Side-chain changes in a minibinder against YjcQ

The target was the YjcQ protein of an unclassified Bacillus, possibly a single domain of it: MFKEKLQLAILKEIKTGNKNFTRQKLQFSPTLLSEIIFDLVKNRLIADADFYRDGKYDLSTAELTLIGERYLHDHSDILCDYKGLSSINDWLKIDIKRG

The starting design was an 81-residue helical minibinder: SLLALIESLPERDQERTVIAIMEGEAEAMNEIENRGVPATMEFALEKLYAAGRANGAPTSSPTVQRIFRMVAEEIVREANQ

Computed backbone of the complex, before any changes:
Amino acid sequence: MFKEKLQLAILKEIKTGNKNFTRQKLQFSPTLLSEIIFDLVKNRLIADADFYRDGKYDLSTAELTLIGERYLHDHSDILCDYKGLSSINDWLKIDIKRG
Amino acid sequence: SLLALIESLPERDQERTVIAIMEGEAEAMNEIENRGVPATMEFALEKLYAAGRANGAPTSSPTVQRIFRMVAEEIVREANQ
């Protein structure tokens, strides 16, 4: 499922300290990214993200919650071929080729 | 919302549409930022539909067309801020 894959990738990036990827334009849609981040906050997988009126957000103070840490740990097998946001489309295509 | 529209598609079409969004948006932003192409709805949609065709997204679906319009609007807004 695309949503779980994107959520786990973002959680891994935040956990490893990469919190400014929203300013990177390589292979990740800013529009889709903001929707995924909002969903992570709604489901309490991350905390302390800042949201602004114009739809922008700031992850500099964001951290995984205990729920987010457990979710990432329990589904780490989904990330086995994940190589980072700069190649995220190549990673997603692995499943399409198999199906 | 964008996620809700994508999730309303058949499951096989969801990932193809997501990949098309990511590739099309990346291509459009690269041309705008690095080659000086004006940030217009027509240009953004052209890149999204090209990525959709290349990845087998159901580009004739009214849902996909609405998704692409929403993404194109955001591309234009970001380029002009």

The site spanned the target's N-terminus around Phe2, the stretch from Phe28 to Ile36, and a helix carrying Asn89, Leu92, Lys93 and Ile96. The binder met it mainly with its first two helices. All structures and binding outcomes here were computed, and none was measured. Each design was built on the best one so far, called the baseline, and compared with it.

The first design carried Q81P, and its predicted binding was on par with the baseline's. The binder's terminal Gln81 had hydrogen-bonded to target Lys56, whereas proline made no lasting contact. The starting design remained the baseline.

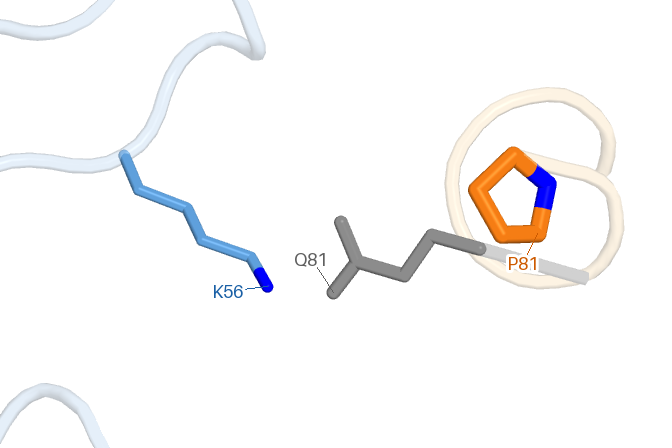
Q81P is shown with target Lys56, with the old side chain in gray, the new one in orange and the target in blue. Each close-up shows one of several predicted models, with close polar atoms joined by dashes; the discussion ignores those that don't recur across predictions.

Swapped into the baseline, Q81N did not alter predicted binding and was not kept. The shorter amide also lost the bond to target Lys56. Two replacements had now given up that bond at no apparent cost, suggesting that it contributed little.

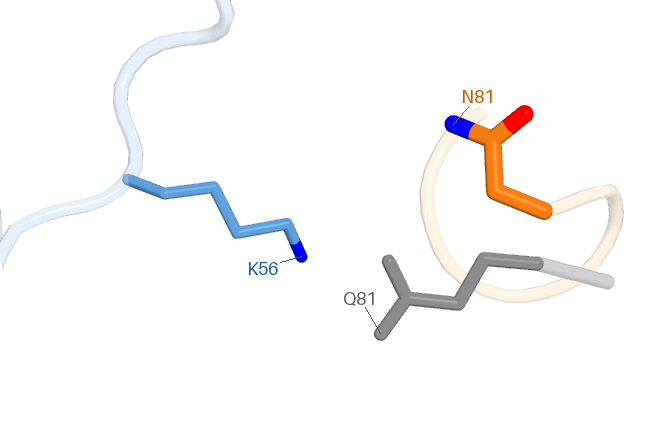
Q81N is shown with target Lys56.

Introduced into the binder, I19L left the predicted affinity about the same. In the second helix, Ile19 had rested against target Leu92, Lys93 and Ile96, and leucine traded Ile96 for Asn89. One hydrophobic shape apparently served as well as the other, and isoleucine stayed.

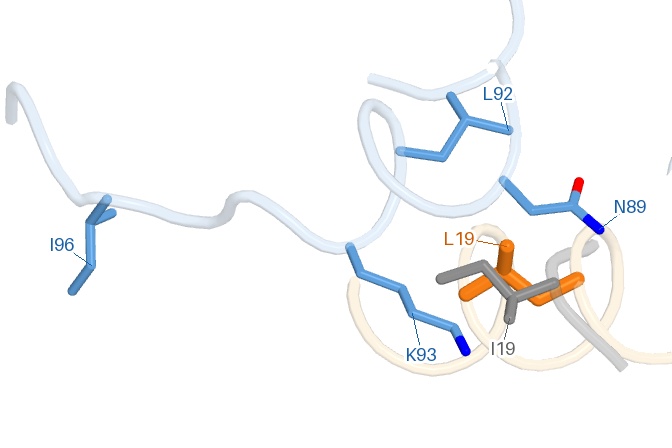
I19L is shown with target Asn89, Leu92, Lys93 and Ile96.

The computed outcome for E7D, I19K and E74Q together was a loss. Binder Asp7 kept the salt bridge to target Lys3 but no longer reached Phe2, while Gln74 still touched target Thr31. Lys19 left its predecessor's patch for target Ile94, and the whole binder shifted, drawing its Leu3 and Ile6 off target Phe2. A positive charge beside target Leu92 and Lys93 may have caused the shift, though the changes were not separated.

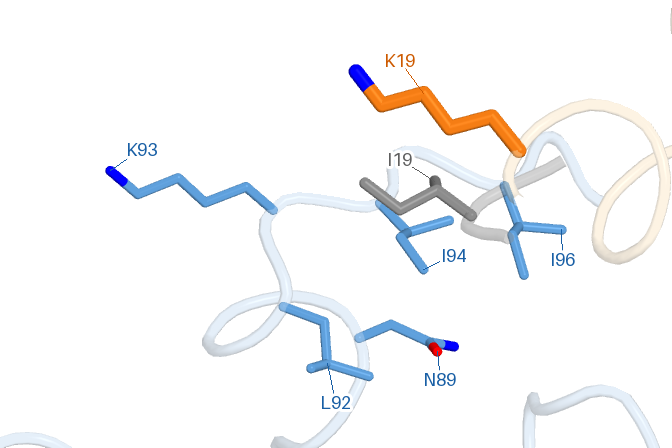
I19K is shown with target Asn89, Leu92, Lys93, Ile94 and Ile96.

Next, S1I with E78T lowered predicted binding. The binder's first residue only grazed target Glu35 in either form, and Thr78, in the fourth helix, lost the faint contact that glutamate had made with target Pro30. Such marginal contacts did not explain the loss.

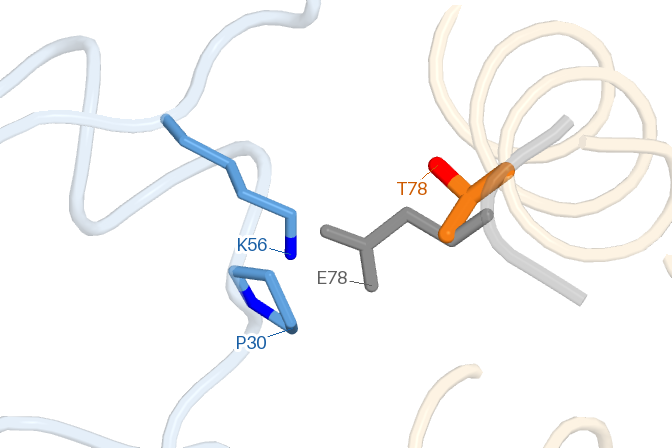
E78T is shown with target Pro30 and Lys56.

Against the target, the E15Y variant was predicted to perform better than the baseline. In the second helix, Glu15 had formed a salt bridge with target Lys5, but it lay against hydrophobic Phe2 and Ile96 and near the like charge of Asp95. Tyrosine packed against target Met1, Phe2, Leu92, Asp95 and Ile96, and hydrogen-bonded to the backbone of Met1 and Phe2. A neutral ring with a polar tip probably suited this pocket well enough to outweigh the lost salt bridge. This design became the baseline.

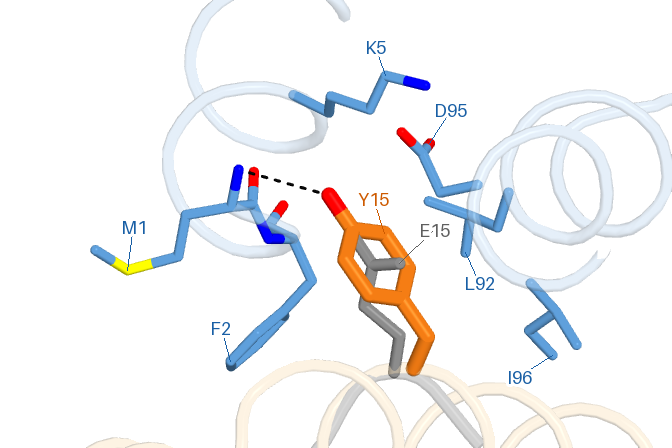
E15Y is shown with target Met1, Phe2, Lys5, Leu92, Asp95 and Ile96.

The design combining L2H and R77D had much weaker predicted binding than the baseline. Binder Leu2 had leaned on target Glu35, and histidine added hydrogen bonds to it and a contact with Thr31. In the fourth helix, Asp77 lost arginine's hydrogen bond to the backbone of target Asp54. Reversing a charge near that acidic residue may have been costly, and the new bonds evidently did not rescue the design.

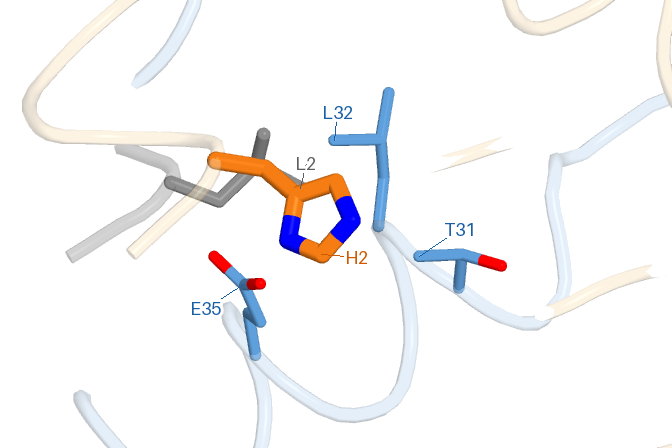
L2H is shown with target Thr31, Leu32 and Glu35.

Swapped in together, I19V, E25Y and A26R boosted predicted binding. Binder Val19 touched target Ile96 as well as Leu92 and Lys93. Glu25 had hydrogen-bonded to target Ser29 and Thr31, whereas tyrosine lay along the loop from Gln27 to Pro30. Arg26 reached target Gln27 with a hydrogen bond where alanine had made no steady contact. Fuller coverage of the loop was a plausible reason, but no single change could be credited. All three entered the baseline.

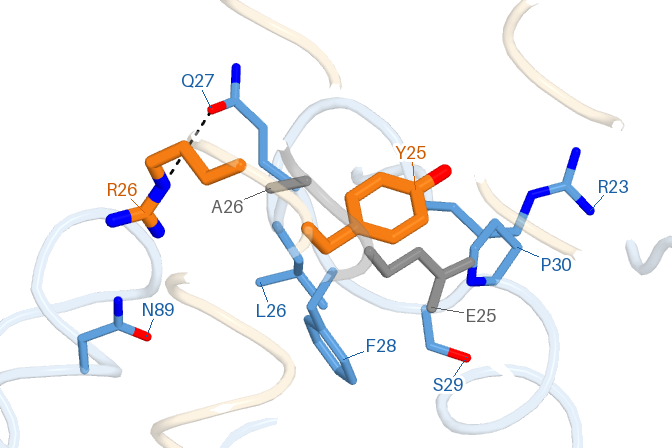
E25Y and A26R are shown with target Arg23, Leu26, Gln27, Phe28, Ser29, Pro30 and Asn89.

Introducing R12A and Y25I compromised the predicted affinity. Binder Ala12 lost arginine's packing against target Ile96 and Gly99, and Ile25 touched only Ser29 of the loop that tyrosine had covered. Both changes removed contact surface, which a new salt bridge from binder Glu78 to target Arg23 apparently could not offset.

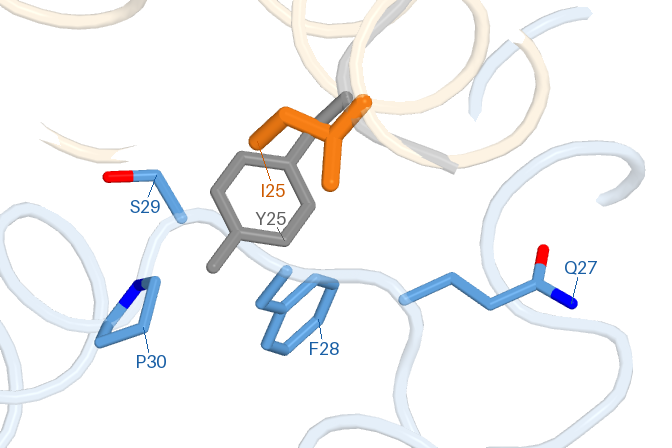
Y25I is shown with target Gln27, Phe28, Ser29 and Pro30.

For L3E, Y15R and V19D, the computed outcome was a large loss. The complex could not be modelled reliably, so the new contacts were unknown. Binder Leu3 had packed against target Phe2, Leu32 and Ile36, among others, and both Tyr15 and Val19 against target Leu92. Placing charges on these largely hydrophobic surfaces probably disrupted the interface, since burying a charge means stripping away its water.

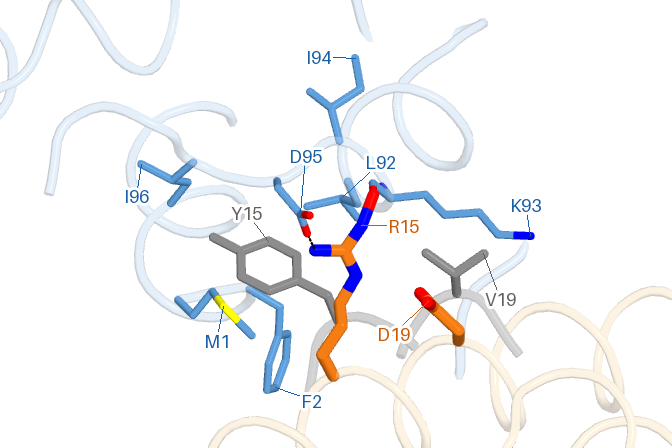
Y15R and V19D are shown with target Met1, Phe2, Leu92, Lys93, Ile94, Asp95 and Ile96.

The pair M22G and P38E raised predicted binding. In the second helix, Met22 had reached target Leu6, Phe28, Ile88, Asn89 and Leu92, while glycine only brushed the surface. Binder Val18, however, gained packing against target Phe28 and Leu32, so removing bulk may have let the helix settle differently. Loop position 38 made no steady contact in either form, though an indirect effect could not be excluded. Both changes were carried into the baseline.

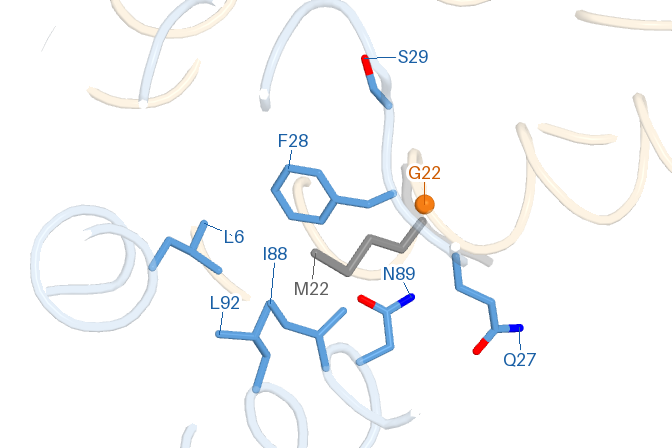
M22G is shown with target Leu6, Gln27, Phe28, Ser29, Ile88, Asn89 and Leu92.

The E23D variant was predicted to perform worse than the baseline. Binder Asp23 kept glutamate's salt bridge to target Lys93 and added a hydrogen bond to Asn89. Elsewhere, binder Tyr15 lost its packing on target Lys5 and Ile96, and binder Arg26 lost target Lys25. The shorter acid may have held its salt bridge at the expense of the helix's wider fit.

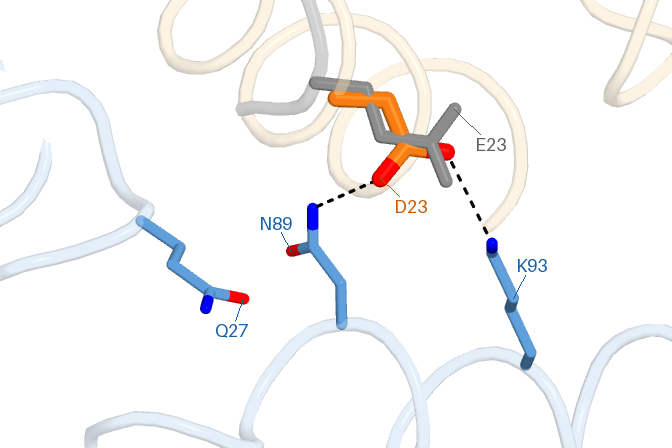
E23D is shown with target Gln27, Asn89 and Lys93.

With L2Y, E7N and Y25L, predicted binding was much weaker than the baseline's. Binder Tyr2 kept leucine's contacts and added target Ser29, Asn7 barely reached target Phe2, and Leu25 touched target Ser29 instead of Pro30. Binder Val18 also came off target Phe28, and binder Arg26 lost its hold on target Lys25 and Leu26. The loosening was too widespread to assign to one change.

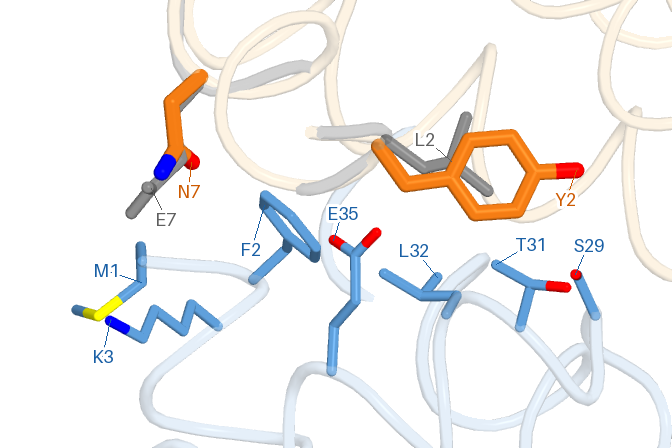
L2Y and E7N are shown with target Met1, Phe2, Lys3, Ser29, Thr31, Leu32 and Glu35.

Swapped into the baseline, V19S, R26E and E74Q severely impaired predicted binding. Binder Ser19 only skimmed target Asn89 and Lys93, giving up valine's packing on Leu92 and Ile96. Glu26 formed a salt bridge with target Arg23 but lost arginine's contacts with Lys25 and Leu26. Binder Glu74 had packed on target Pro30 and Thr31 and hydrogen-bonded to Ser29 and Thr31, and glutamine retained only a bond to Thr31. Each loss could have contributed.

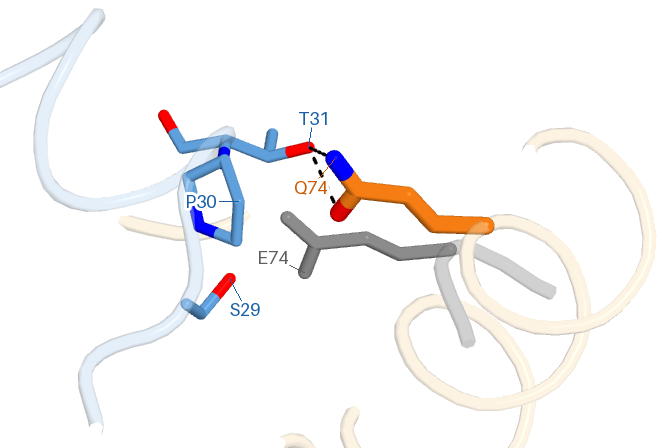
E74Q is shown with target Ser29, Pro30 and Thr31.

Introduced together, V19I and E74D reduced the predicted affinity. Binder Asp74 kept all of glutamate's contacts, and Ile19 kept valine's apart from the packing on target Asn89. Binder Val18 lost target Leu32, and binder Arg26 lost target Lys25 and Leu26. Either the bulkier hydrophobe or the shorter acid may have nudged the binder, but the contacts did not settle which.

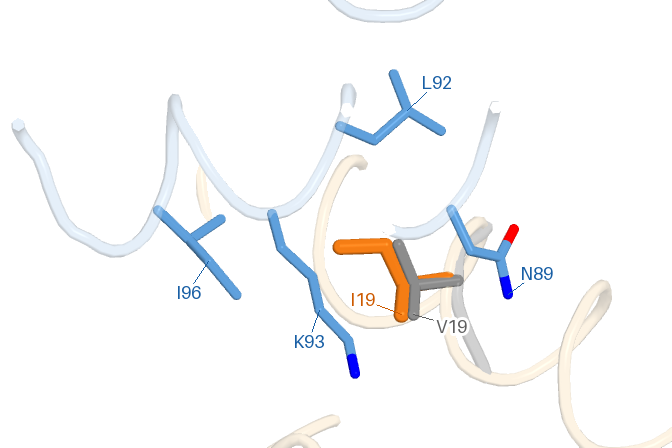
V19I is shown with target Asn89, Leu92, Lys93 and Ile96.

The computed outcome for S1E with Y15R was a large loss. Binder Glu1 put a negative charge near target Glu35, which serine had only grazed. Arg15 made just fleeting contact with target Leu92 and Lys93, abandoning tyrosine's packing and its bonds to the backbone of Met1 and Phe2. Emptying that pocket seemed the likelier cause, although repulsion may have added to it.

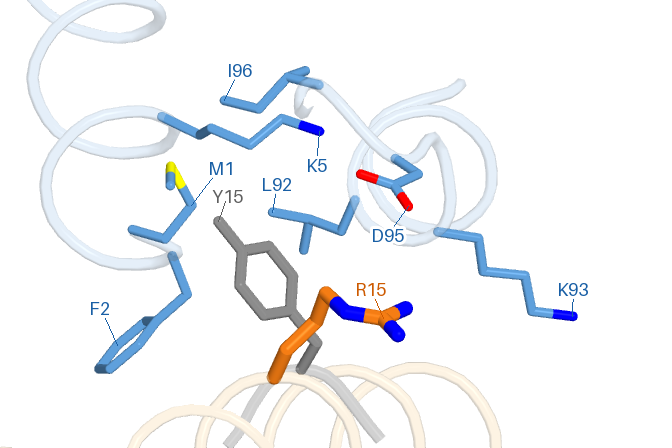
Y15R is shown with target Met1, Phe2, Lys5, Leu92, Lys93, Asp95 and Ile96.

Together, E11I, V19L and R26T lowered predicted binding. Binder Ile11 packed on target Met1 but could not make glutamate's hydrogen bond to its backbone. Leu19 missed target Ile96 and lost the backbone bond to Asn89, while the short Thr26 retained only target Gln27. Leucine had been tolerated at position 19 in the starting design, so the cost may have come from the other changes or from the altered surroundings.

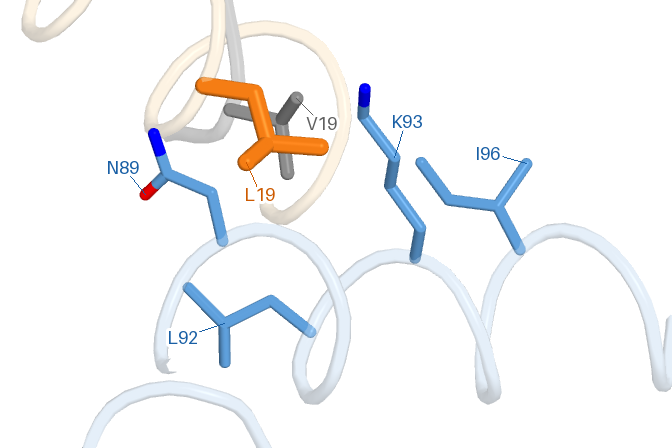
V19L is shown with target Asn89, Leu92, Lys93 and Ile96.

The variant with E11D, Y15H and Y25M was predicted to perform worse than the baseline. Binder Asp11 fell short of target Met1. His15 still packed on target Phe2, Asp95 and Ile96, but hydrogen-bonded to the backbone of Leu92 instead of Met1 and Phe2. Met25 touched more of the target's Phe28 to Pro30 loop than tyrosine did in the baseline. The weaker grip on the target's N-terminus probably outweighed that gain.

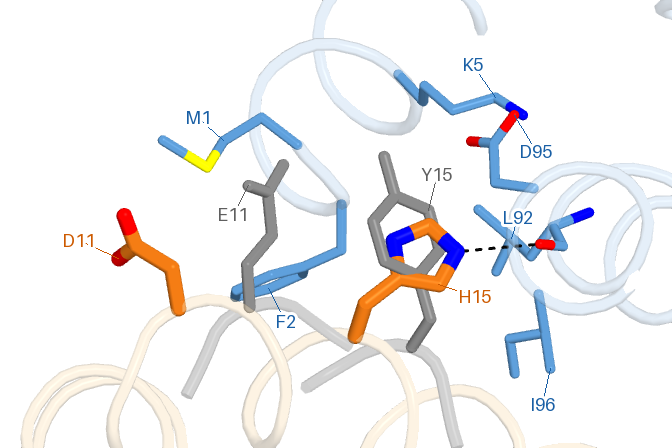
Y15H and E11D are shown with target Met1, Phe2, Lys5, Leu92, Asp95 and Ile96.

The best design overall carried E15Y, I19V, M22G, E25Y, A26R and P38E, and was predicted to bind far better than the start: SLLALIESLPERDQYRTVVAIGEGYREAMNEIENRGVEATMEFALEKLYAAGRANGAPTSSPTVQRIFRMVAEEIVREANQ

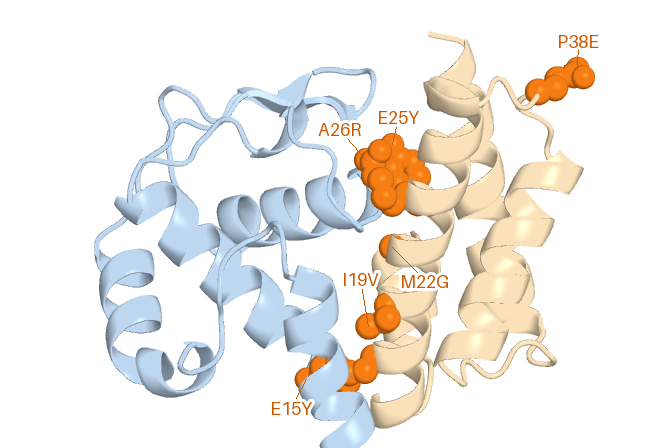
The final complex is shown with the target in pale blue, the binder in pale orange and the side chains that differ from the start as orange spheres.

The predictions favored a hydrophobic center, with binder Leu3, Ile6 and Val18 against target Phe2 and Leu32, and Leu2 alongside. The best-supported preference was for tyrosine at binder position 15, lying between target Phe2, Leu92 and Ile96 while bonding to the N-terminal backbone. A compact hydrophobe such as valine at 19, glycine at 22, tyrosine at 25 and arginine at 26 were also favored, though only in combination with other changes. Around this center, the best design used binder Glu11 to reach target Met1, Glu23 for target Lys93, and Glu74 for target Ser29 and Thr31.

The predictions argued against charges at binder positions 15 and 19, and against shortening Glu23, while binder Gln81 appeared dispensable. They also showed that an added hydrogen bond or salt bridge did not ensure a gain, so a change was best judged by the fit of the whole interface.